# Mutating a minibinder against a Cyanobacteriota nucleotidyltransferase

The target was a nucleotidyltransferase from Cyanobacteriota.

Target sequence: MTQRELSEFLNDILKALGAIERLSAGLSLAEFAEAEDEQLLILKNIEIIGEAVKSIPQEVRERYAQIPWKQIVGMRDRLVHQYWNVDVELVWDTMQTDLPLLKAVITQIREDYGT

Starting binder: SKKEEAIKAFNELIDKVFSKEKPGGWSALLKSTLKKDFKYAVEKGEAKKVLEEIVNFLDENFGKTPDPEFNLSPEELKKLLKESKAEIEKIINQ

Predicted structure:
Amino acid sequence: MTQRELSEFLNDILKALGAIERLSAGLSLAEFAEAEDEQLLILKNIEIIGEAVKSIPQEVRERYAQIPWKQIVGMRDRLVHQYWNVDVELVWDTMQTDLPLLKAVITQIREDYGT
Amino acid sequence: SKKEEAIKAFNELIDKVFSKEKPGGWSALLKSTLKKDFKYAVEKGEAKKVLEEIVNFLDENFGKTPDPEFNLSPEELKKLLKESKAEIEKIINQ
């Protein structure tokens, strides 16, 4: 994989994370639980993240093993099958704690690989 | 019921696969989603098809190399998947 191709996937991930941040901005968990349109759009962006993560080289993912890469790809696999019956509270928890960590790591990968 | 028995057996499989004491948020979300997917499949009469899809997904994603989020080795996972699939298929086919 070229450095340009890696940069494109990293940017796709960051764009999707930004969309999730905007969609959830100013919501409480209770408001998010009632916000069905935002839920669907956020899940679509989680799917986009998982698709882009599949394209990150294994050796890069191994360097940043604090991220559960296989589980992120796995969520994309489940969401493609259009089973939208996900636990809203677990999506919310992931957004609050795990997505910021992913954003930080993707940013670091971009800096480390000069993209 | 047969449906409830199949769901219970599948949930036990998933609990064993994702048995780490403090799974990450992504693992918790995936675990919950797999359980809900199979329950829905049972309710729609698609249990055998979706069981095979999920078992293949777990094998392909987690069955080749160790994963920090799992207590199971790839070999242990493959054995568990084979045995649990056979058990659950038996329940479905009753």
């Amino acid at each position: 994989m070229t450095q340009r191709e890696l940069s494109e996937f990293l940017n796709d991930i960051l764009k999707a994370l930004g969309a999730i941040e905007r969609l959830s901005a100013g919501l409480s968990l209770a408001e998010f639980a009632e916000a069905e349109d935002e839920q669907l759009l956020i899940l679509k962006n989680i799917e986009i993240i998982g698709e882009a993560v599949k394209s990150i080289p294994q050796e890069v993912r191994e360097r940043y093993a604090q991220i559960p890469w296989k589980q992120i790809v796995g969520m994309r696999d489940r969401l493609v099958h259009q089973y939208w019956n996900v636990d809203v509270e677990l999506v919310w928890d992931t957004m609050q704690t795990d997505l910021p960590l992913l954003k930080a790591v993707i940013t670091q990968i971009r800096e480390d690989y000069g993209t | 019921s047969k449906k409830e028995e199949a769901i219970k057996a599948f949930n036990e499989l998933i609990d064993k696969v994702f048995s780490k004491e403090k799974p990450g948020g992504w693992s918790a979300l995936l675990k919950s989603t797999l359980k809900k997917d199979f329950k829905y499949a049972v309710e729609k009469g698609e249990a055998k098809k979706v069981l095979e899809e999920i078992v293949n997904f777990l094998d392909e994603n987690f069955g080749k190399t160790p994963d920090p989020e799992f207590n199971l080795s790839p070999e242990e996972l493959k054995k568990l998947l084979k045995e649990s699939k056979a058990e659950i298929e038996k329940i479905i086919n009753q």

All structures and binding effects here were predicted by computer, and none was measured experimentally.

## Round 1: S32Y

Binder S32, in helix 2, only grazed target D87 and L90. Tyrosine reduced predicted binding, so the starting design remained the reference, meaning the best design so far. The ring lay against target N85, V86, D87 and L90 and hydrogen-bonded to the N85 backbone. However, binder L29, T33 and F57 each lost a contact, suggesting that the bulk shifted the binder.

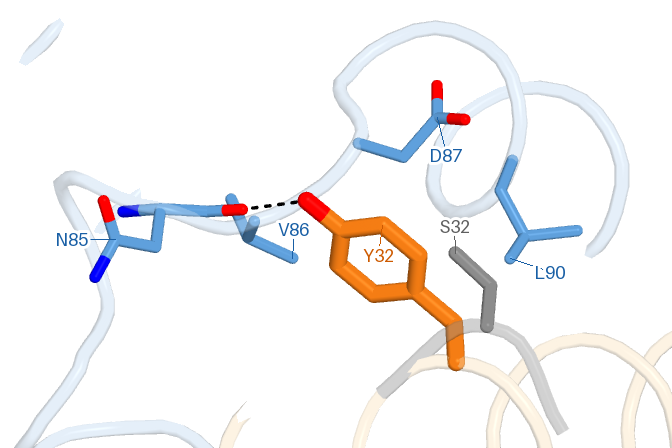
S32Y near target N85, V86, D87 and L90, with the old side chain gray, the new one orange and target residues blue. The close-ups each come from a single predicted structure, whose polar contacts are dashed; the text goes by what most predictions agree on, which may be fewer bonds.

## Round 2: D67W and E69L

In the binder's loop, D67 rested on target K70, and E69 on target P68 and Q71. The double mutant ranked worse and was dropped. Tryptophan still met target K70, but leucine only skimmed target residues 65–68. This loop may prefer polar side chains, though the two effects were not separated.

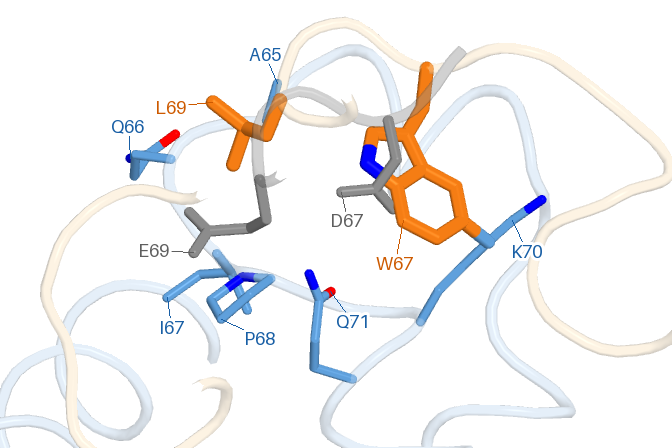
D67W and E69L with target A65 through P68, K70 and Q71.

## Round 3: W26N and S27K

Binder W26, in helix 2, sat among target I46, P68, I72, M75, T94, D98 and L99, while its neighbor S27 brushed target Q71. Predicted binding was about unchanged, and the reference stayed. The binder adopted a different pose, with both new residues just reaching target Q66, so the tie says little about the tryptophan's value in the original pose.

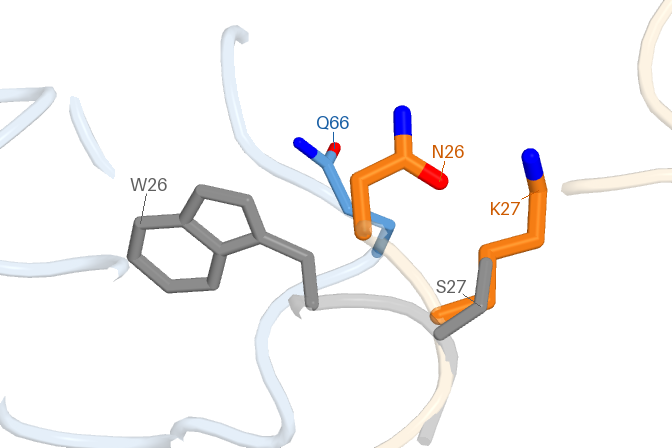
W26N and S27K near target Q66, with the old binder overlaid on the new pose.

## Round 4: S27M and D37I

On binder helix 2, S27 lightly touched target Q71, and D37 formed a salt bridge with target R78 and contacted target Y83. The pair ranked far worse and was discarded. No reliable pose emerged, so contacts cannot explain the result, although removing the arginine's polar partner is a plausible cause.

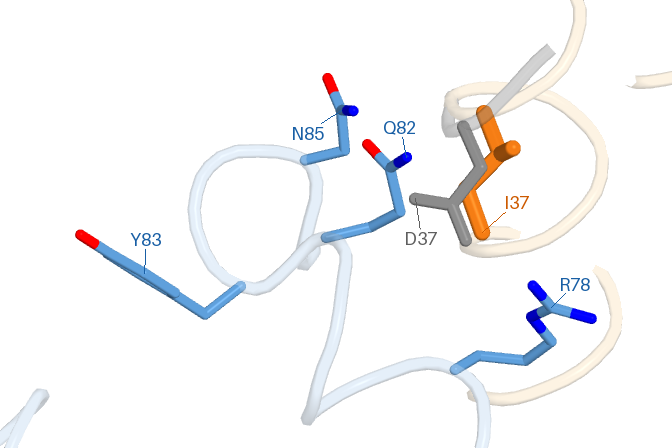
D37I with target R78, Q82, Y83 and N85.

## Round 5: K36H and D37F

Binder K36 leaned on target N85, next to the salt bridge between binder D37 and target R78. These mutations were predicted to diminish binding greatly and were not kept. Histidine retained the N85 contact, while phenylalanine met target L79 and Y83. Target R78 lost both its salt bridge and its contact with binder L34, which probably contributed.

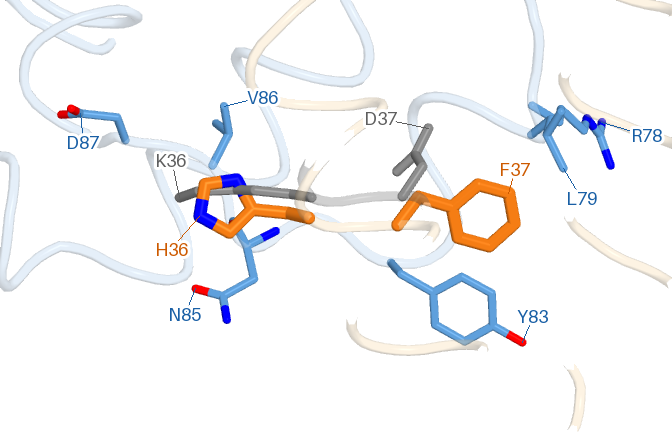
K36H and D37F among target R78, L79, Y83 and N85.

## Round 6: A28R

Binder A28, in helix 2, made only marginal contact with target L90. With arginine, predicted binding improved, and this design became the reference. The longer, positive side chain formed a salt bridge with target D93, apparently using a charge that alanine could neither reach nor complement.

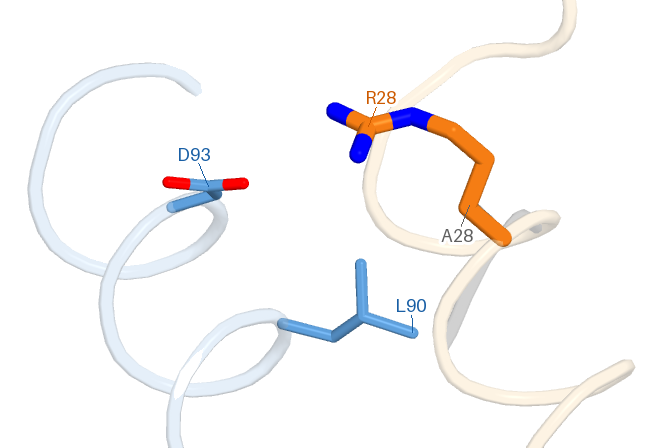
A28R beside target L90 and D93.

## Round 7: G24S

Binder G24, in the loop before helix 2, had no consistent contact with the target. Serine ranked better and was carried forward with A28R. It settled against target P68, which binder E69 also touched again. The added packing may explain the gain, and serine may also make the loop less flexible than glycine does.

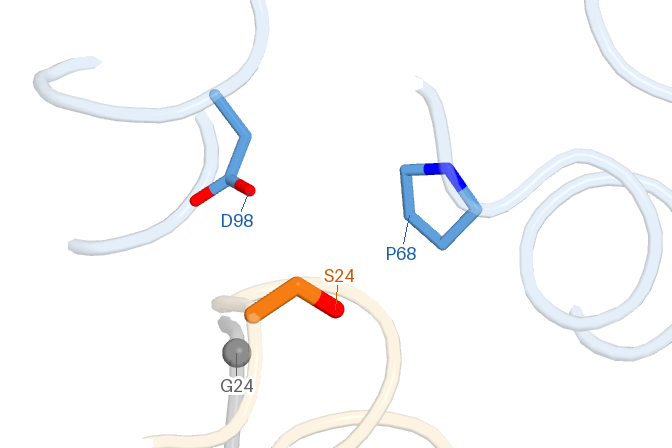
G24S with target P68 and D98.

## Round 8: D67M

In the reference, binder loop residue D67 contacted target K70 and hydrogen-bonded to target Q71. Methionine reduced predicted binding and was set aside. It kept the K70 contact but not the hydrogen bond, and binder T65 lost its backbone hydrogen bond to target K70. Hydrophobic contact seemed a poor substitute for this polar network.

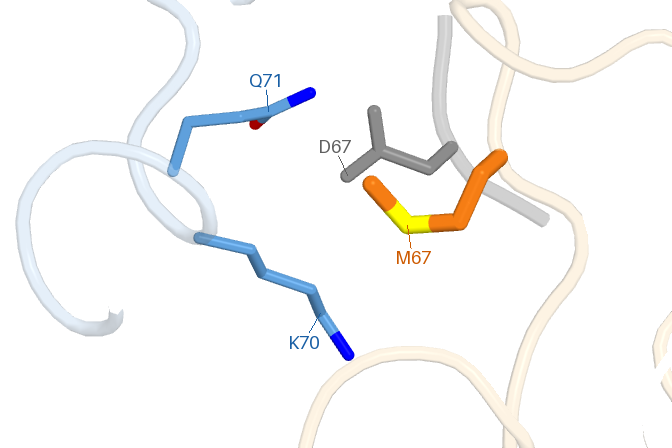
D67M next to target K70 and Q71.

## Round 9: L29V and E69L

Binder L29, in helix 2, covered target M75, L90 and V91, while binder E69 lay against target P68 and Q71. Predicted binding fell sharply, and the reference stood. Valine kept the same partners, and the new leucine met target Q66, I67 and P68, with a backbone hydrogen bond to Q71. Binder W26 lost target I46 and binder D67 lost its hydrogen bond, hinting at a shifted fit that either mutation could have caused.

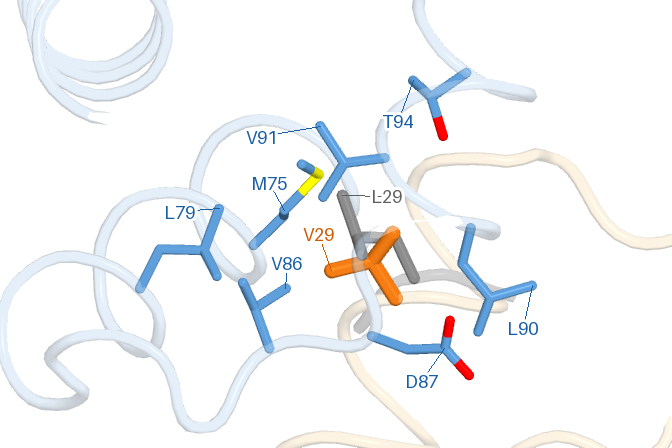
L29V amid target residues including M75, L90, V91 and T94.

## Round 10: W26Y

Binder W26 occupied the largely hydrophobic pocket of target I46, P68, I72, T94, D98 and L99. The tyrosine variant ranked worse, so tryptophan stayed. Tyrosine added contacts with target Q71 and M75 and a hydrogen bond to the D98 backbone, but no longer reached I46. Filling the pocket probably mattered more than the extra bond.

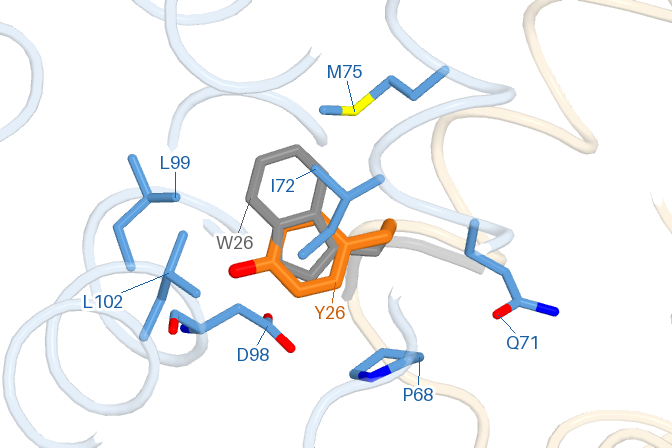
W26Y among target P68, Q71, I72, M75, D98, L99 and L102.

## Round 11: F57I

From binder helix 3, F57 lay across target G74, D77 and R78. Isoleucine was predicted to diminish binding and was not retained. It still touched target D77 and R78 but lost G74. Glycine leaves a flat patch on a helix, which an aromatic ring likely covers better than a shorter, branched side chain.

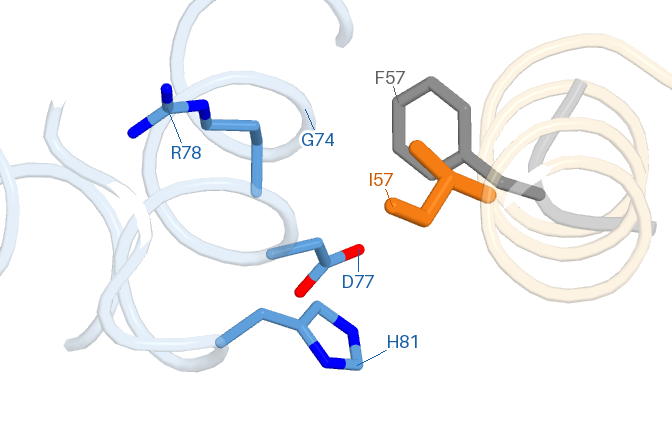
F57I facing target G74, D77, R78 and H81.

## Round 12: S32M and K36Y

Binder S32 skimmed target D87 and L90, while binder K36 touched target N85 and made a backbone hydrogen bond to it. This combination ranked far worse and was dropped. Methionine contacted target V86, D87 and L90, and tyrosine met target Q82 and N85 without that hydrogen bond. Binder G25 and W26 both lost their links to target T94, and W26 also lost target I46, so added bulk at either site may have displaced helix 2.

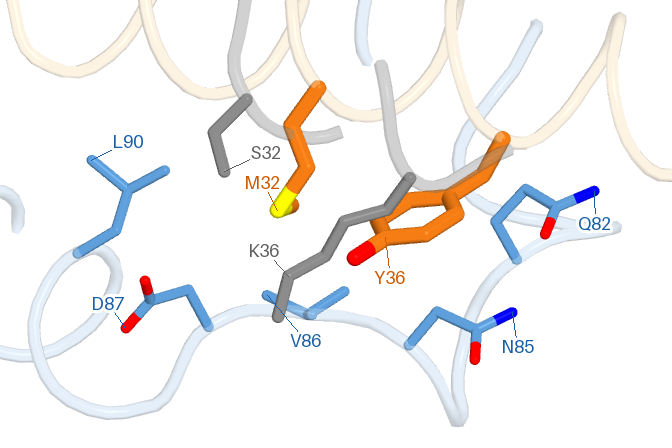
S32M and K36Y with target Q82, N85, V86, D87 and L90.

## Round 13: L30K

Binder L30, in helix 2, rested on target Q71 and M75. Predicted binding was reduced with lysine, and leucine remained. Lysine hydrogen-bonded to the backbone of target Q71 and V73 but gave up M75, and binder L29 lost target M75 and V91. The polar gains apparently did not repay the lost hydrophobic packing.

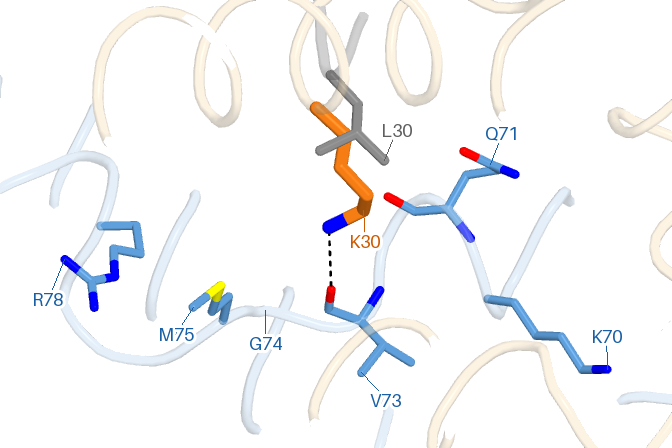
L30K near target Q71, V73, G74 and M75.

## Round 14: G25N and S32L

In helix 2, binder G25 made backbone hydrogen bonds to target T94 and D98, and binder S32 scarcely met target D87 and L90. The pair ranked worse, leaving the reference in place. Asparagine touched target L90 and hydrogen-bonded to D98 but not T94, while leucine made little contact. The salt bridge from binder R28 to target D93 also disappeared, perhaps because one or both larger residues disturbed the helix's seating.

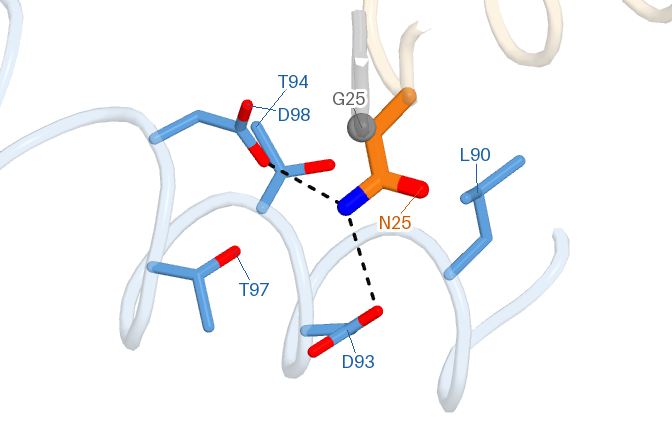
G25N with target L90, D93, T94, T97 and D98.

## Round 15: D67S

Binder D67 still lay against target K70 and hydrogen-bonded to target Q71. Serine diminished predicted binding and was not adopted. It made only faint contact with either residue. Together with D67M, this suggests that the position benefits from both aspartate's reach and its polarity, possibly including its negative charge near the lysine.

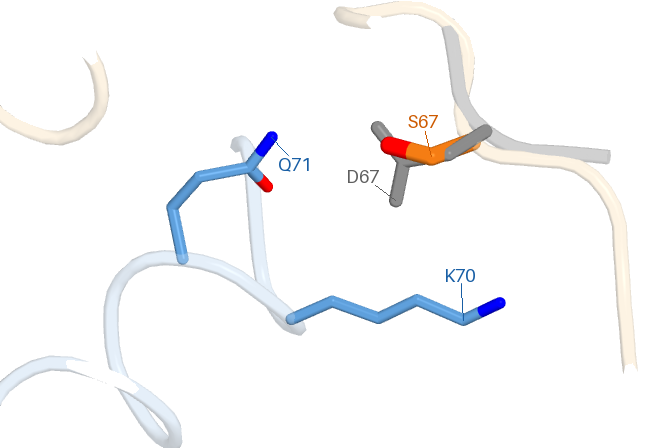
D67S beside target K70 and Q71.

## Round 16: D37Q and E53S

Binder D37 held its salt bridge with target R78, whereas binder E53, in helix 3, had no lasting target contact. Predicted binding improved, and both mutations entered the reference. Glutamine hydrogen-bonded to the side chain and backbone of target R78 and packed against R78 and Q82, while serine just brushed target R78 and H81. Glutamine's wider interactions may have outweighed the salt bridge, but neither mutation was tested alone.

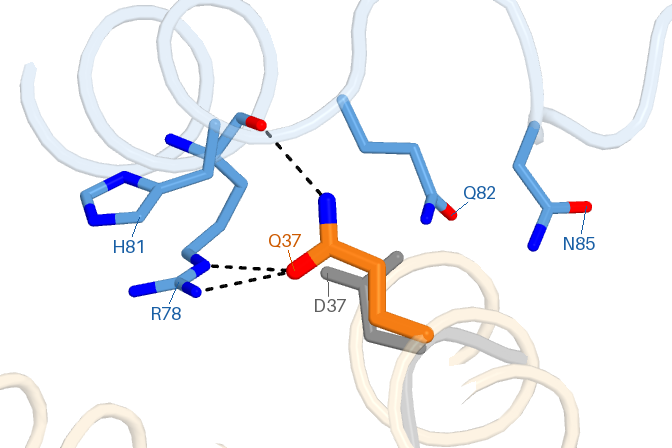
D37Q with target R78, H81, Q82 and N85.

## The design with G24S, A28R, D37Q and E53S

The best design of the series carried these four mutations and ranked far better than the start, with a confidently predicted interface.

Final binder: SKKEEAIKAFNELIDKVFSKEKPSGWSRLLKSTLKKQFKYAVEKGEAKKVLESIVNFLDENFGKTPDPEFNLSPEELKKLLKESKAEIEKIINQ

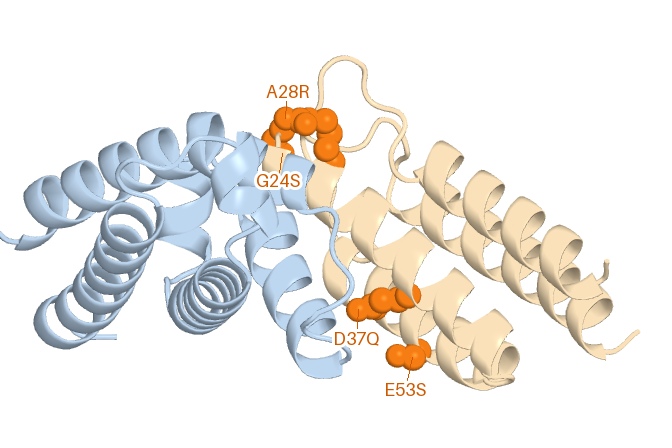
The whole final complex, with the target pale blue, the binder pale orange and side chains that differ from the start as orange spheres.

## What this target wants from a binder

The predictions favored a hydrophobic core on binder helix 2: a large aromatic at 26 reaching target I46, and leucines at 29 and 30 over target M75. From helix 3, an aromatic at 57 suited the patch around target G74.

Around that core, they favored polar residues of suitable length. Binder S24 met target P68, binder R28 paired with target D93, and binder D67 engaged target K70 and Q71. Binder Q37, tested only alongside S53, supplied hydrogen bonds to target R78.

The predictions argued against a smaller ring at binder position 26, lysine at 30, isoleucine at 57 and bulk at 32. Hydrophobic residues at 37 or 69 and replacements for binder G25, L29 or K36 also fared poorly, although only double mutants support those cautions. Several lower-ranked variants gained hydrogen bonds while losing existing packing, so each new contact is best weighed against what it displaces.